Researcher: The target is a DUF3558 domain-containing protein from Sphingomonas psychrotolerans: MLSGCAALAGPRAADTCKAIAGDRVAQALGSTLVTQELDGQRKHGKEVASTCHYDLANGDFVRITLSSYADPAEADEAFAWLKKKPSNAVLSEKLGVRVLYETGEKEIDALLSPTEQVYARIGHNAGQAKLDKTVIVGSIGVATFKHKGVENAAEKLASVIALAKQ

The starting design is an 83-residue minibinder: MERNIKLAQFVDEVAGFYHLSRDMDKFAEKIKQGLSSGKITAENLLERIGLLKEDAKENPDNYSSGDVEFLERMEEIVKEALA

A model of the two together, with the target as the first chain:
């Protein structure tokens, strides 16, 4: 019954915030949840993807994007470029998924299945900095958040991936 | 105007291929809106991309790897549009 109901609910990538509970994310990072927010949903052709942003009480943040395809053949083409990147064989074996890359202990990209990808980034909010001014009228202004590394980032990223597997 | 509309369409398409930070998602949306309204030119956009690429080198913790890839791809697209 439960597995049948999950299969009929559609791709969980349509709403990552619902798919991966924020209190579980916060627990994995040793904190409690302050807010979670769905920062985007995309449907392009046969891809469904969404990003959830989690702010934690200890000042950490997590961003998780689930991406999925209904058609494995389409997924093979879409993921071909990711499969060309160097993989982390040790971490892949430990986590039971194909880890495609891990960048500076702040983000991880992995294939959960032939048709589902997870991306996670963690960081620590250090404040907000204004982007350098441009002298050009009409230039786009963007506030740049100041971030810094998270203690035990590799372990915490692995925990987030373990949540996405479930 | 015609060039700007095509660029706005490419921004939307290209942004979907990368895992962007929250700030870069907002940037992509503002670019689309500015190009569509005529408030932004391809020349202004190219200059801004360059400034962001330099900021990413100096402050890498503020950017995802997808942010950098997006900026590089956008630079290519804008340069092609200006050629």

How does it sit on the target?

Modeller: These binders have not been made or tested, so structures and outcomes alike are predictions. The design lies mainly against the target's strands. On binder helix 2, Arg22 forms salt bridges with target Glu37 and Asp39, Asp25 pairs with target Arg63, and Phe27 rests on target Ile140 and Val142. The binder stretch from Pro60 to Ser65 hydrogen-bonds to target Lys106, Glu107, Arg121 and His147. Each design is built on the best so far, the incumbent, and compared with it.

Researcher: Were the binder to carry E69D, how would it fare against the starting design?

Modeller: Likely better, so this becomes the incumbent. The acidic side chain on helix 4 shortens, but neither version holds a contact with the target. Binder Arg22 also loses a hydrogen bond to target His53, so the contacts don't explain the gain.

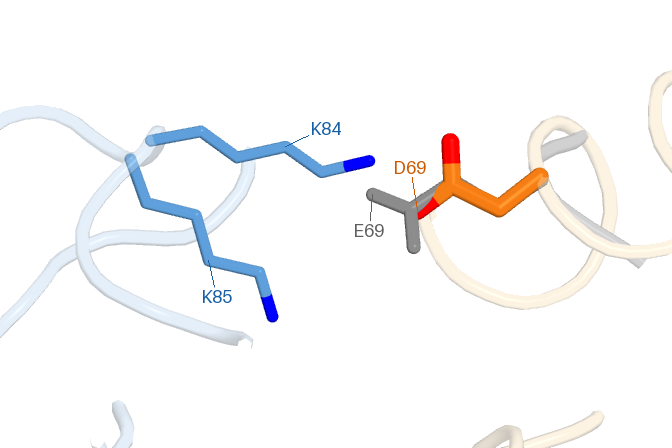
E69D, with the old side chain in gray, the new one in orange, and target Lys84 and Lys85 in blue. Only one of the repeated predictions is pictured each time, with dashes for its possible hydrogen bonds; only those that persist from model to model count as bonds in the text.

Researcher: I'm curious whether L20S leaves the target bound more firmly.

Modeller: No, less firmly, the predictions say. In the loop before helix 2, leucine and serine both just graze target Arg63. Leucine's nonpolar bulk may help support the loop, though the contacts show no clear cause.

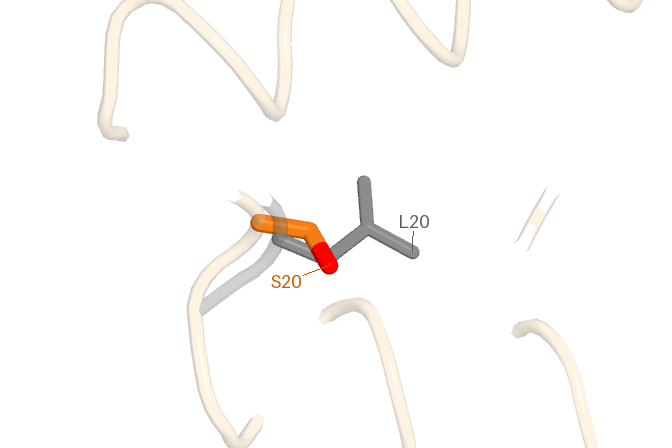
L20S, with no target residue near enough to be drawn.

Researcher: Tell me whether N62Q makes binding better or worse.

Modeller: Neither; predicted binding is about equal, and Asn62 stays. The longer amide keeps this loop's hydrogen bond to the backbone of target His147, packs against that residue and reaches the backbone of target Phe145. Binder Asp61 gains a bond to target Gly149, but binder Asp23 loses its bond to Phe145, so the effects may cancel.

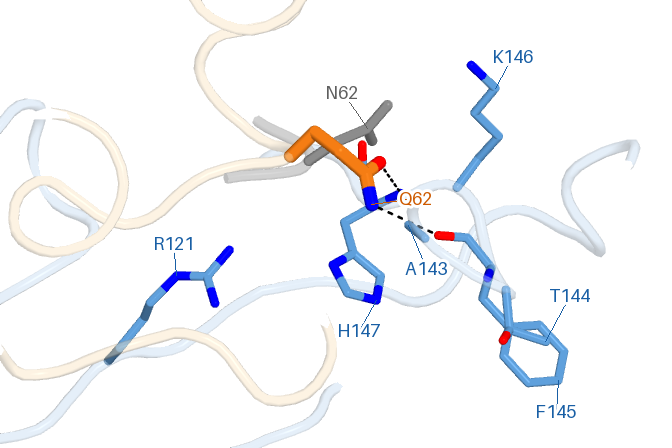
N62Q beside target Phe145, Lys146 and His147.

Researcher: Is the F27W version a better binder than the incumbent?

Modeller: No, they're predicted to be on par, so Phe27 stays. Either ring on helix 2 lies against target Val142, and the larger indole finds no additional partner.

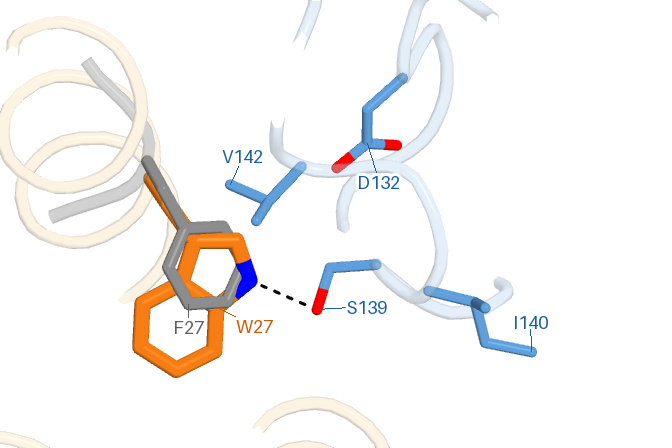
F27W with target Ile140 and Val142.

Researcher: How would the binder fare with K30R/K39R/S64G?

Modeller: Likely worse. Position 30 on helix 2 trades light contact with target Ile140 and Gly141 for light contact with Leu131 and Val135. In the loops, Arg39 drifts from target Gly138 and Ser139, and Gly64 gives up serine's packing against target Arg121. The binder shifts, its Asp67 pairing with Arg121 and its Asp23 losing the bond to target Phe145. No single change can be blamed.

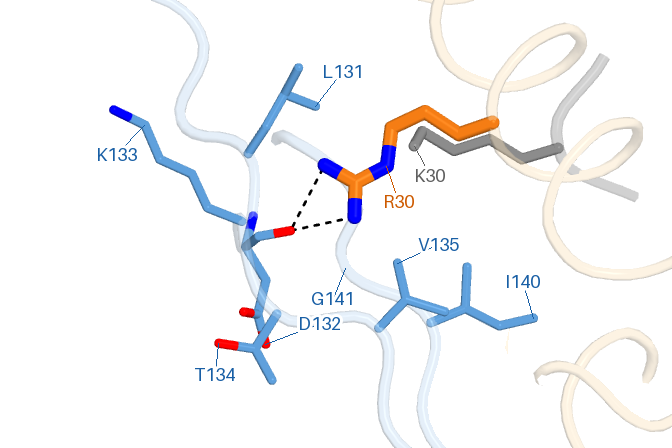
K30R near target Leu131, Val135, Ile140 and Gly141.

Researcher: Does H19K/F27L/N44D hold the target more firmly?

Modeller: No, about as firmly in the predictions, and the incumbent stands. In its loop, Lys19 lies on target Thr65 and Tyr119 as histidine does, plausibly through its hydrocarbon stem. Leu27 loses the contact with target Val142, and position 44 on helix 3 has no lasting partner either way. Opposing effects could be hidden here.

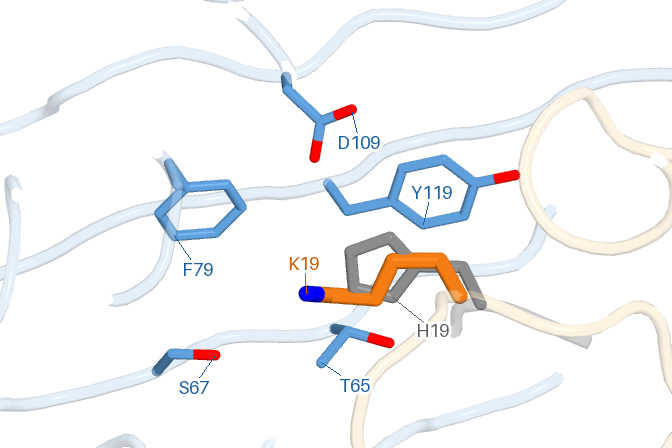
H19K with target Thr65, Asp109 and Tyr119.

Researcher: Tell me whether L51A/P60Q/D61G binds better or worse.

Modeller: Worse, as modelled. Gln60 keeps the loop's backbone bond to target Lys106, but Gly61 loses both the backbone bond to target Arg121 and the packing against target Lys148. Position 51 on helix 3 makes no stable contact in either form. As the binder moves, its Ser65 gains a bond to target Lys85, while its Asp23 and Ile40 let go of target Phe145 and Ile140. Removing proline and adding glycine may loosen the loop.

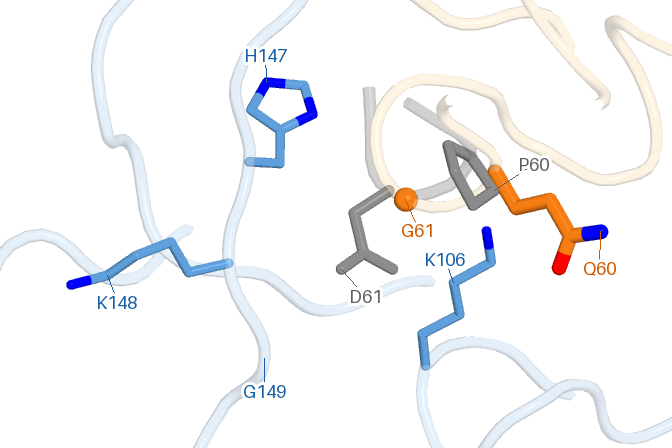
D61G and P60Q near target Lys106, His147 and Lys148.

Researcher: Is the N44E version a better binder?

Modeller: No, its computed binding is on par, so Asn44 stays. Neither the amide nor the acid engages the target consistently from this spot on helix 3.

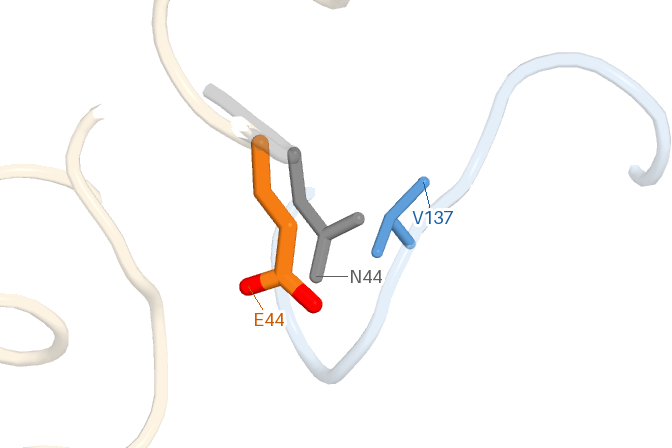
N44E with target Val137.

Researcher: Were the binder to carry L20A/N44H/E58H, how would it fare?

Modeller: Likely far worse. Ala20 only brushes target Arg63, like leucine, and positions 44 and 58 on helix 3 have no firm contacts before or after. The contacts leave the drop unexplained. Together with L20S it suggests that leucine's bulk matters, although the histidines may contribute.

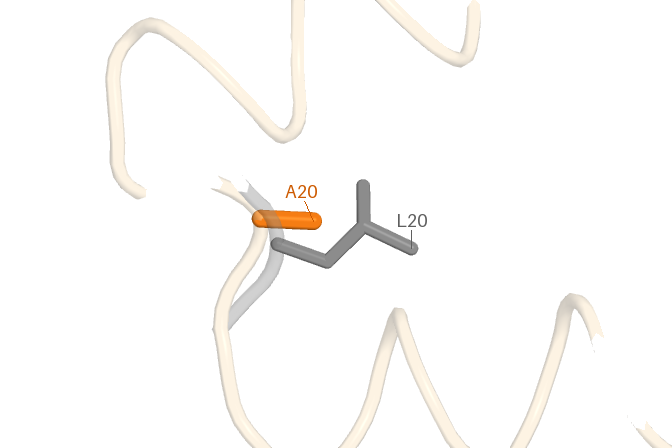
L20A, with no target residue within drawing range.

Researcher: I'm curious whether R22E/K30Q/D69V gives a firmer hold.

Modeller: No, a weaker one is predicted. Glu22 forfeits the salt bridges to target Glu37 and Asp39 and the packing against His53, and puts a negative charge beside Asp39. That plausibly outweighs Val69 settling on target Trp81 and binder His19 bonding to target Asp109. Gln30 merely skims target Gly141.

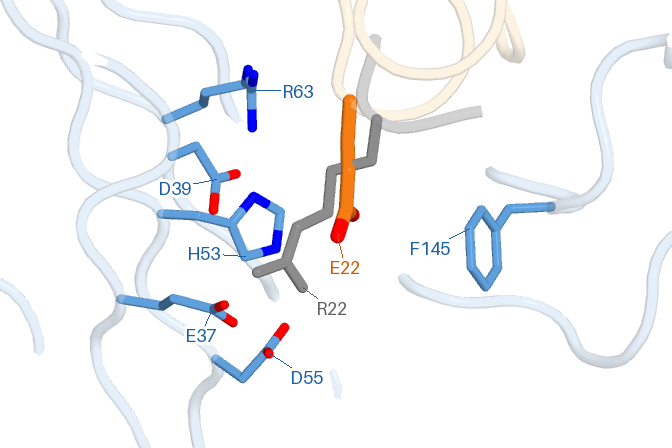
R22E among target Glu37, Asp39, His53 and Arg63.

Researcher: Does D23E leave binding better or worse?

Modeller: Neither; the prediction is about equal, and Asp23 stays. The longer acid on helix 2 exchanges a hydrogen bond to the backbone of target Phe145 for packing against the same residue, apparently an even trade.

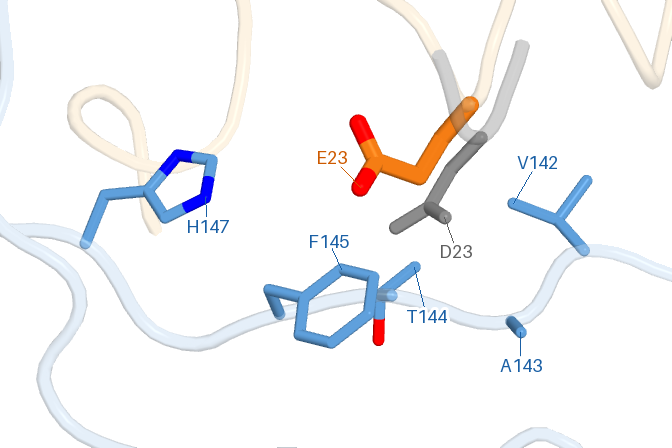
D23E beside target Val142, Thr144 and Phe145.

Researcher: Is the D61S version a better binder than the incumbent?

Modeller: No, it's predicted to be poorer. Serine keeps the backbone bond to target Arg121 and adds a bond to the backbone of target His147, while binder Asn44 meets target Val137. But the packing against target Lys148 goes. Aspartate's negative charge probably suits this basic neighbourhood better than a hydroxyl does.

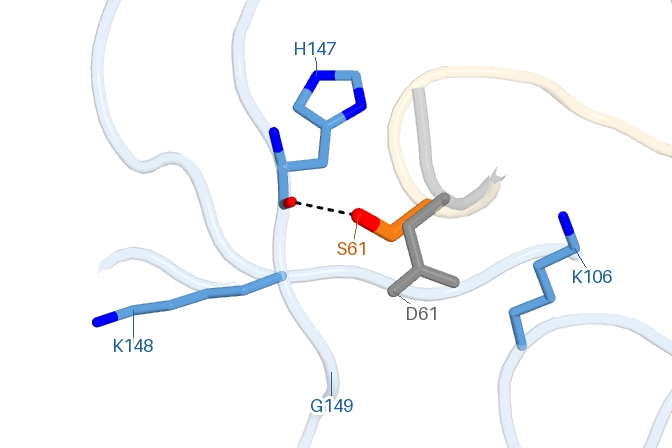
D61S with target His147, Lys148 and Gly149.

Researcher: How would a binder carrying R22N fare?

Modeller: Likely far worse. Short, neutral asparagine loses the salt bridges to target Glu37 and Asp39 and the contact with His53, and hardly reaches target Asp39 and Arg63. As the only change, it argues that arginine's length and charge matter at this acidic patch, despite the like charge of Arg63 nearby.

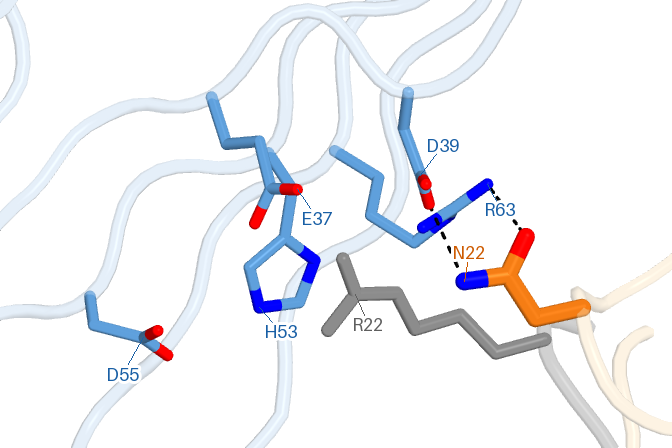
R22N among target Glu37, Asp39, His53, Asp55 and Arg63.

Researcher: Does F27I leave the target bound more firmly?

Modeller: Yes, more firmly by prediction, and it joins E69D in the incumbent. Isoleucine rests on target Val142 just as phenylalanine does, while binder Ile40 comes off target Ile140. Since tryptophan brings no gain and leucine loses the contact in its design, the compact, beta-branched shape may fit better, but the contacts alone don't show why.

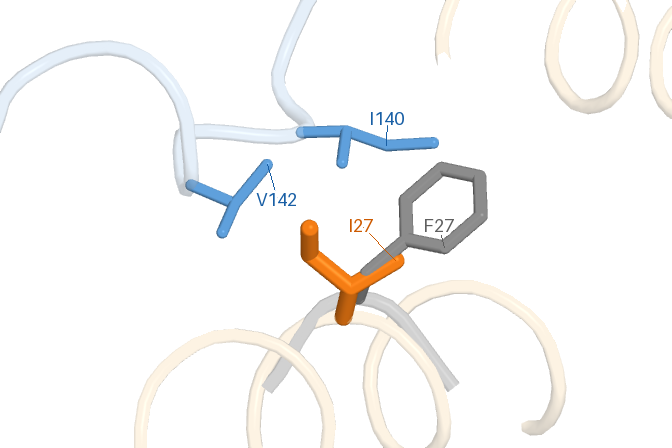
F27I with target Ile140 and Val142.

Researcher: Tell me whether F17M/I40L/R48L leaves binding better or worse.

Modeller: Better, as computed, and all three carry forward. On helix 3, Leu48 covers target Val135 and Val137, whereas arginine leans on Ile140, which Leu40 now takes up from its loop. On helix 1, position 17 swaps a glancing contact with target Leu82 for one with His44. The binder resettles, its Asp23 packing against target Phe145 and its Lys30 and Lys39 bonding to the backbones of target Gly141 and Ser139. Matching a nonpolar patch with leucines plausibly helps, though no change is isolated.

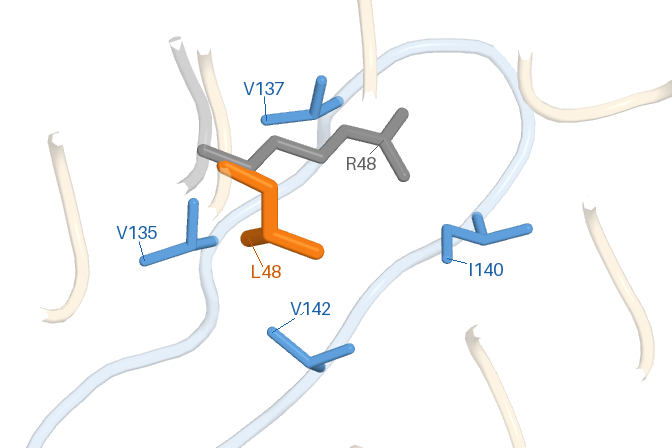
R48L with target Val135, Val137, Ile140 and Val142.

Researcher: Is the R73M version a better binder?

Modeller: No, they're expected to be on par, so Arg73 stays. Methionine reaches from helix 4 to target Trp81, where arginine has no lasting contact. Sulfur often sits well against an aromatic ring, but here it seems to add little.

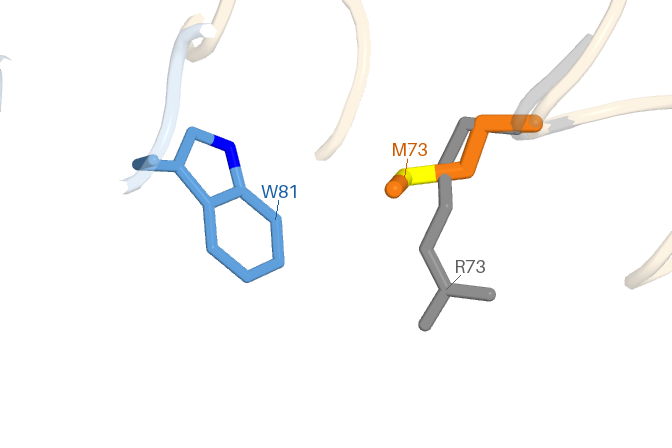
R73M beside target Trp81.

Researcher: Were the binder to carry M17Q/L48I/D61E, how would it fare?

Modeller: Likely worse. Gln17 leaves target His44, Ile48 keeps target Val137 but exchanges Val135 for Val142, and Glu61 stays against target Lys148 but loses the backbone bond to Arg121. Binder Leu52 replaces Lys30 on target Val142, and binder Asn62 gains a bond to target Phe145. Length may matter as well as charge at position 61, but the changes can't be separated.

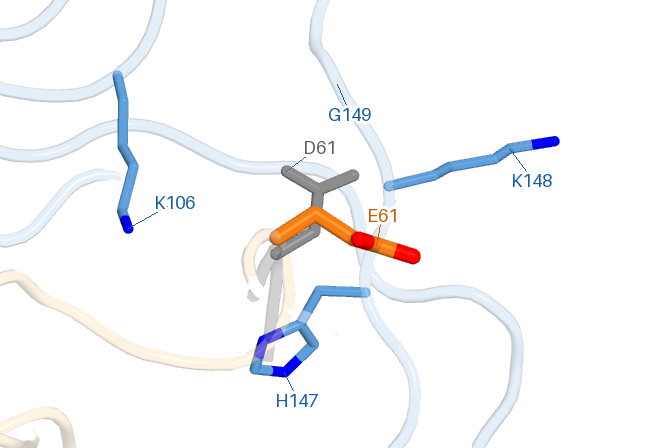
D61E near target Lys106, His147 and Lys148.

Researcher: I'm curious whether I27Y/L52S/Y63W holds the target more firmly.

Modeller: No, far less firmly in the predictions. Tyr27 lies on target Ala143 instead of Val142, Ser52 on helix 3 loses a faint contact with target Thr144, and Trp63 retains the loop's backbone bond to target Lys106. Binder Asn62 gains contact with target Phe145, but binder Lys30 releases target Gly141 and Val142, and binder Lys39 loses its bond to target Ser139. A bulkier ring and a lost leucine may together disturb the fit along this stretch.

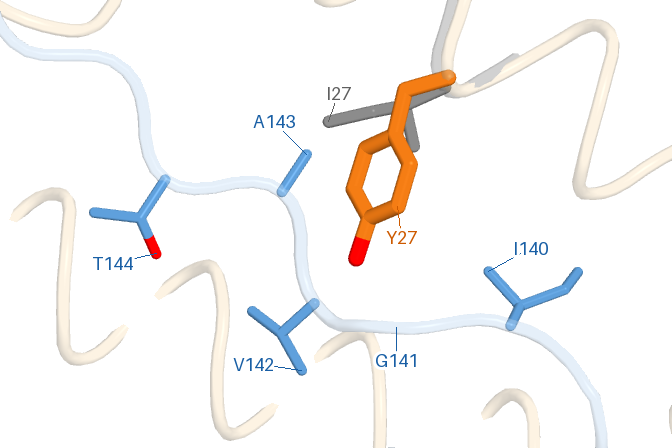
I27Y with target Gly141, Val142 and Ala143.

Researcher: Which design comes out best overall?

Modeller: The one carrying F17M/F27I/I40L/R48L/E69D: MERNIKLAQFVDEVAGMYHLSRDMDKIAEKIKQGLSSGKLTAENLLELIGLLKEDAKENPDNYSSGDVDFLERMEEIVKEALA

It is predicted to bind far better than the start, and its interface is modelled with confidence.

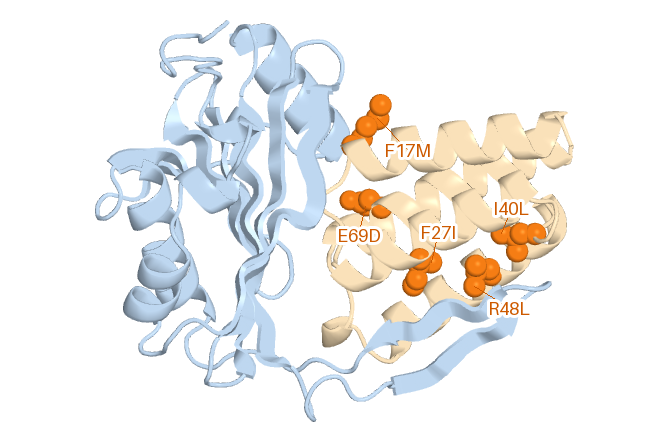
The final complex, with the target in pale blue, the binder in pale orange and the side chains of F17M/F27I/I40L/R48L/E69D as orange spheres.

Researcher: What does this target want from a binder?

Modeller: The predictions favor a long, positive side chain at binder position 22, where arginine ends up pairing with target Glu37, Asp39 and Asp55. Nearby, binder Asp25 pairs with target Arg63, and binder His19 rests on target Thr65 and Tyr119.

They favor aliphatic side chains over the target's nonpolar patch: binder Ile27 on Val142, Leu40 on Ile140, and Leu48 on Val135 and Val137, though the leucines are supported only together with Met17. Binder Lys30 and Lys39 border this patch with bonds to the target backbone.

They also favor keeping the binder's hydrogen-bonding stretch from Pro60 to Ser65, especially the short, acidic Asp61 beside target Arg121 and Lys148. Binder Leu20 and Asp69 are preferred for reasons the contacts don't reveal.

The predictions argue against removing the positive charge at binder position 22, shrinking Leu20 or replacing Asp61. With less certainty, since these come only in combinations, they disfavor glycine in the loop at 61 or 64, and tyrosine at 27 alongside serine at 52.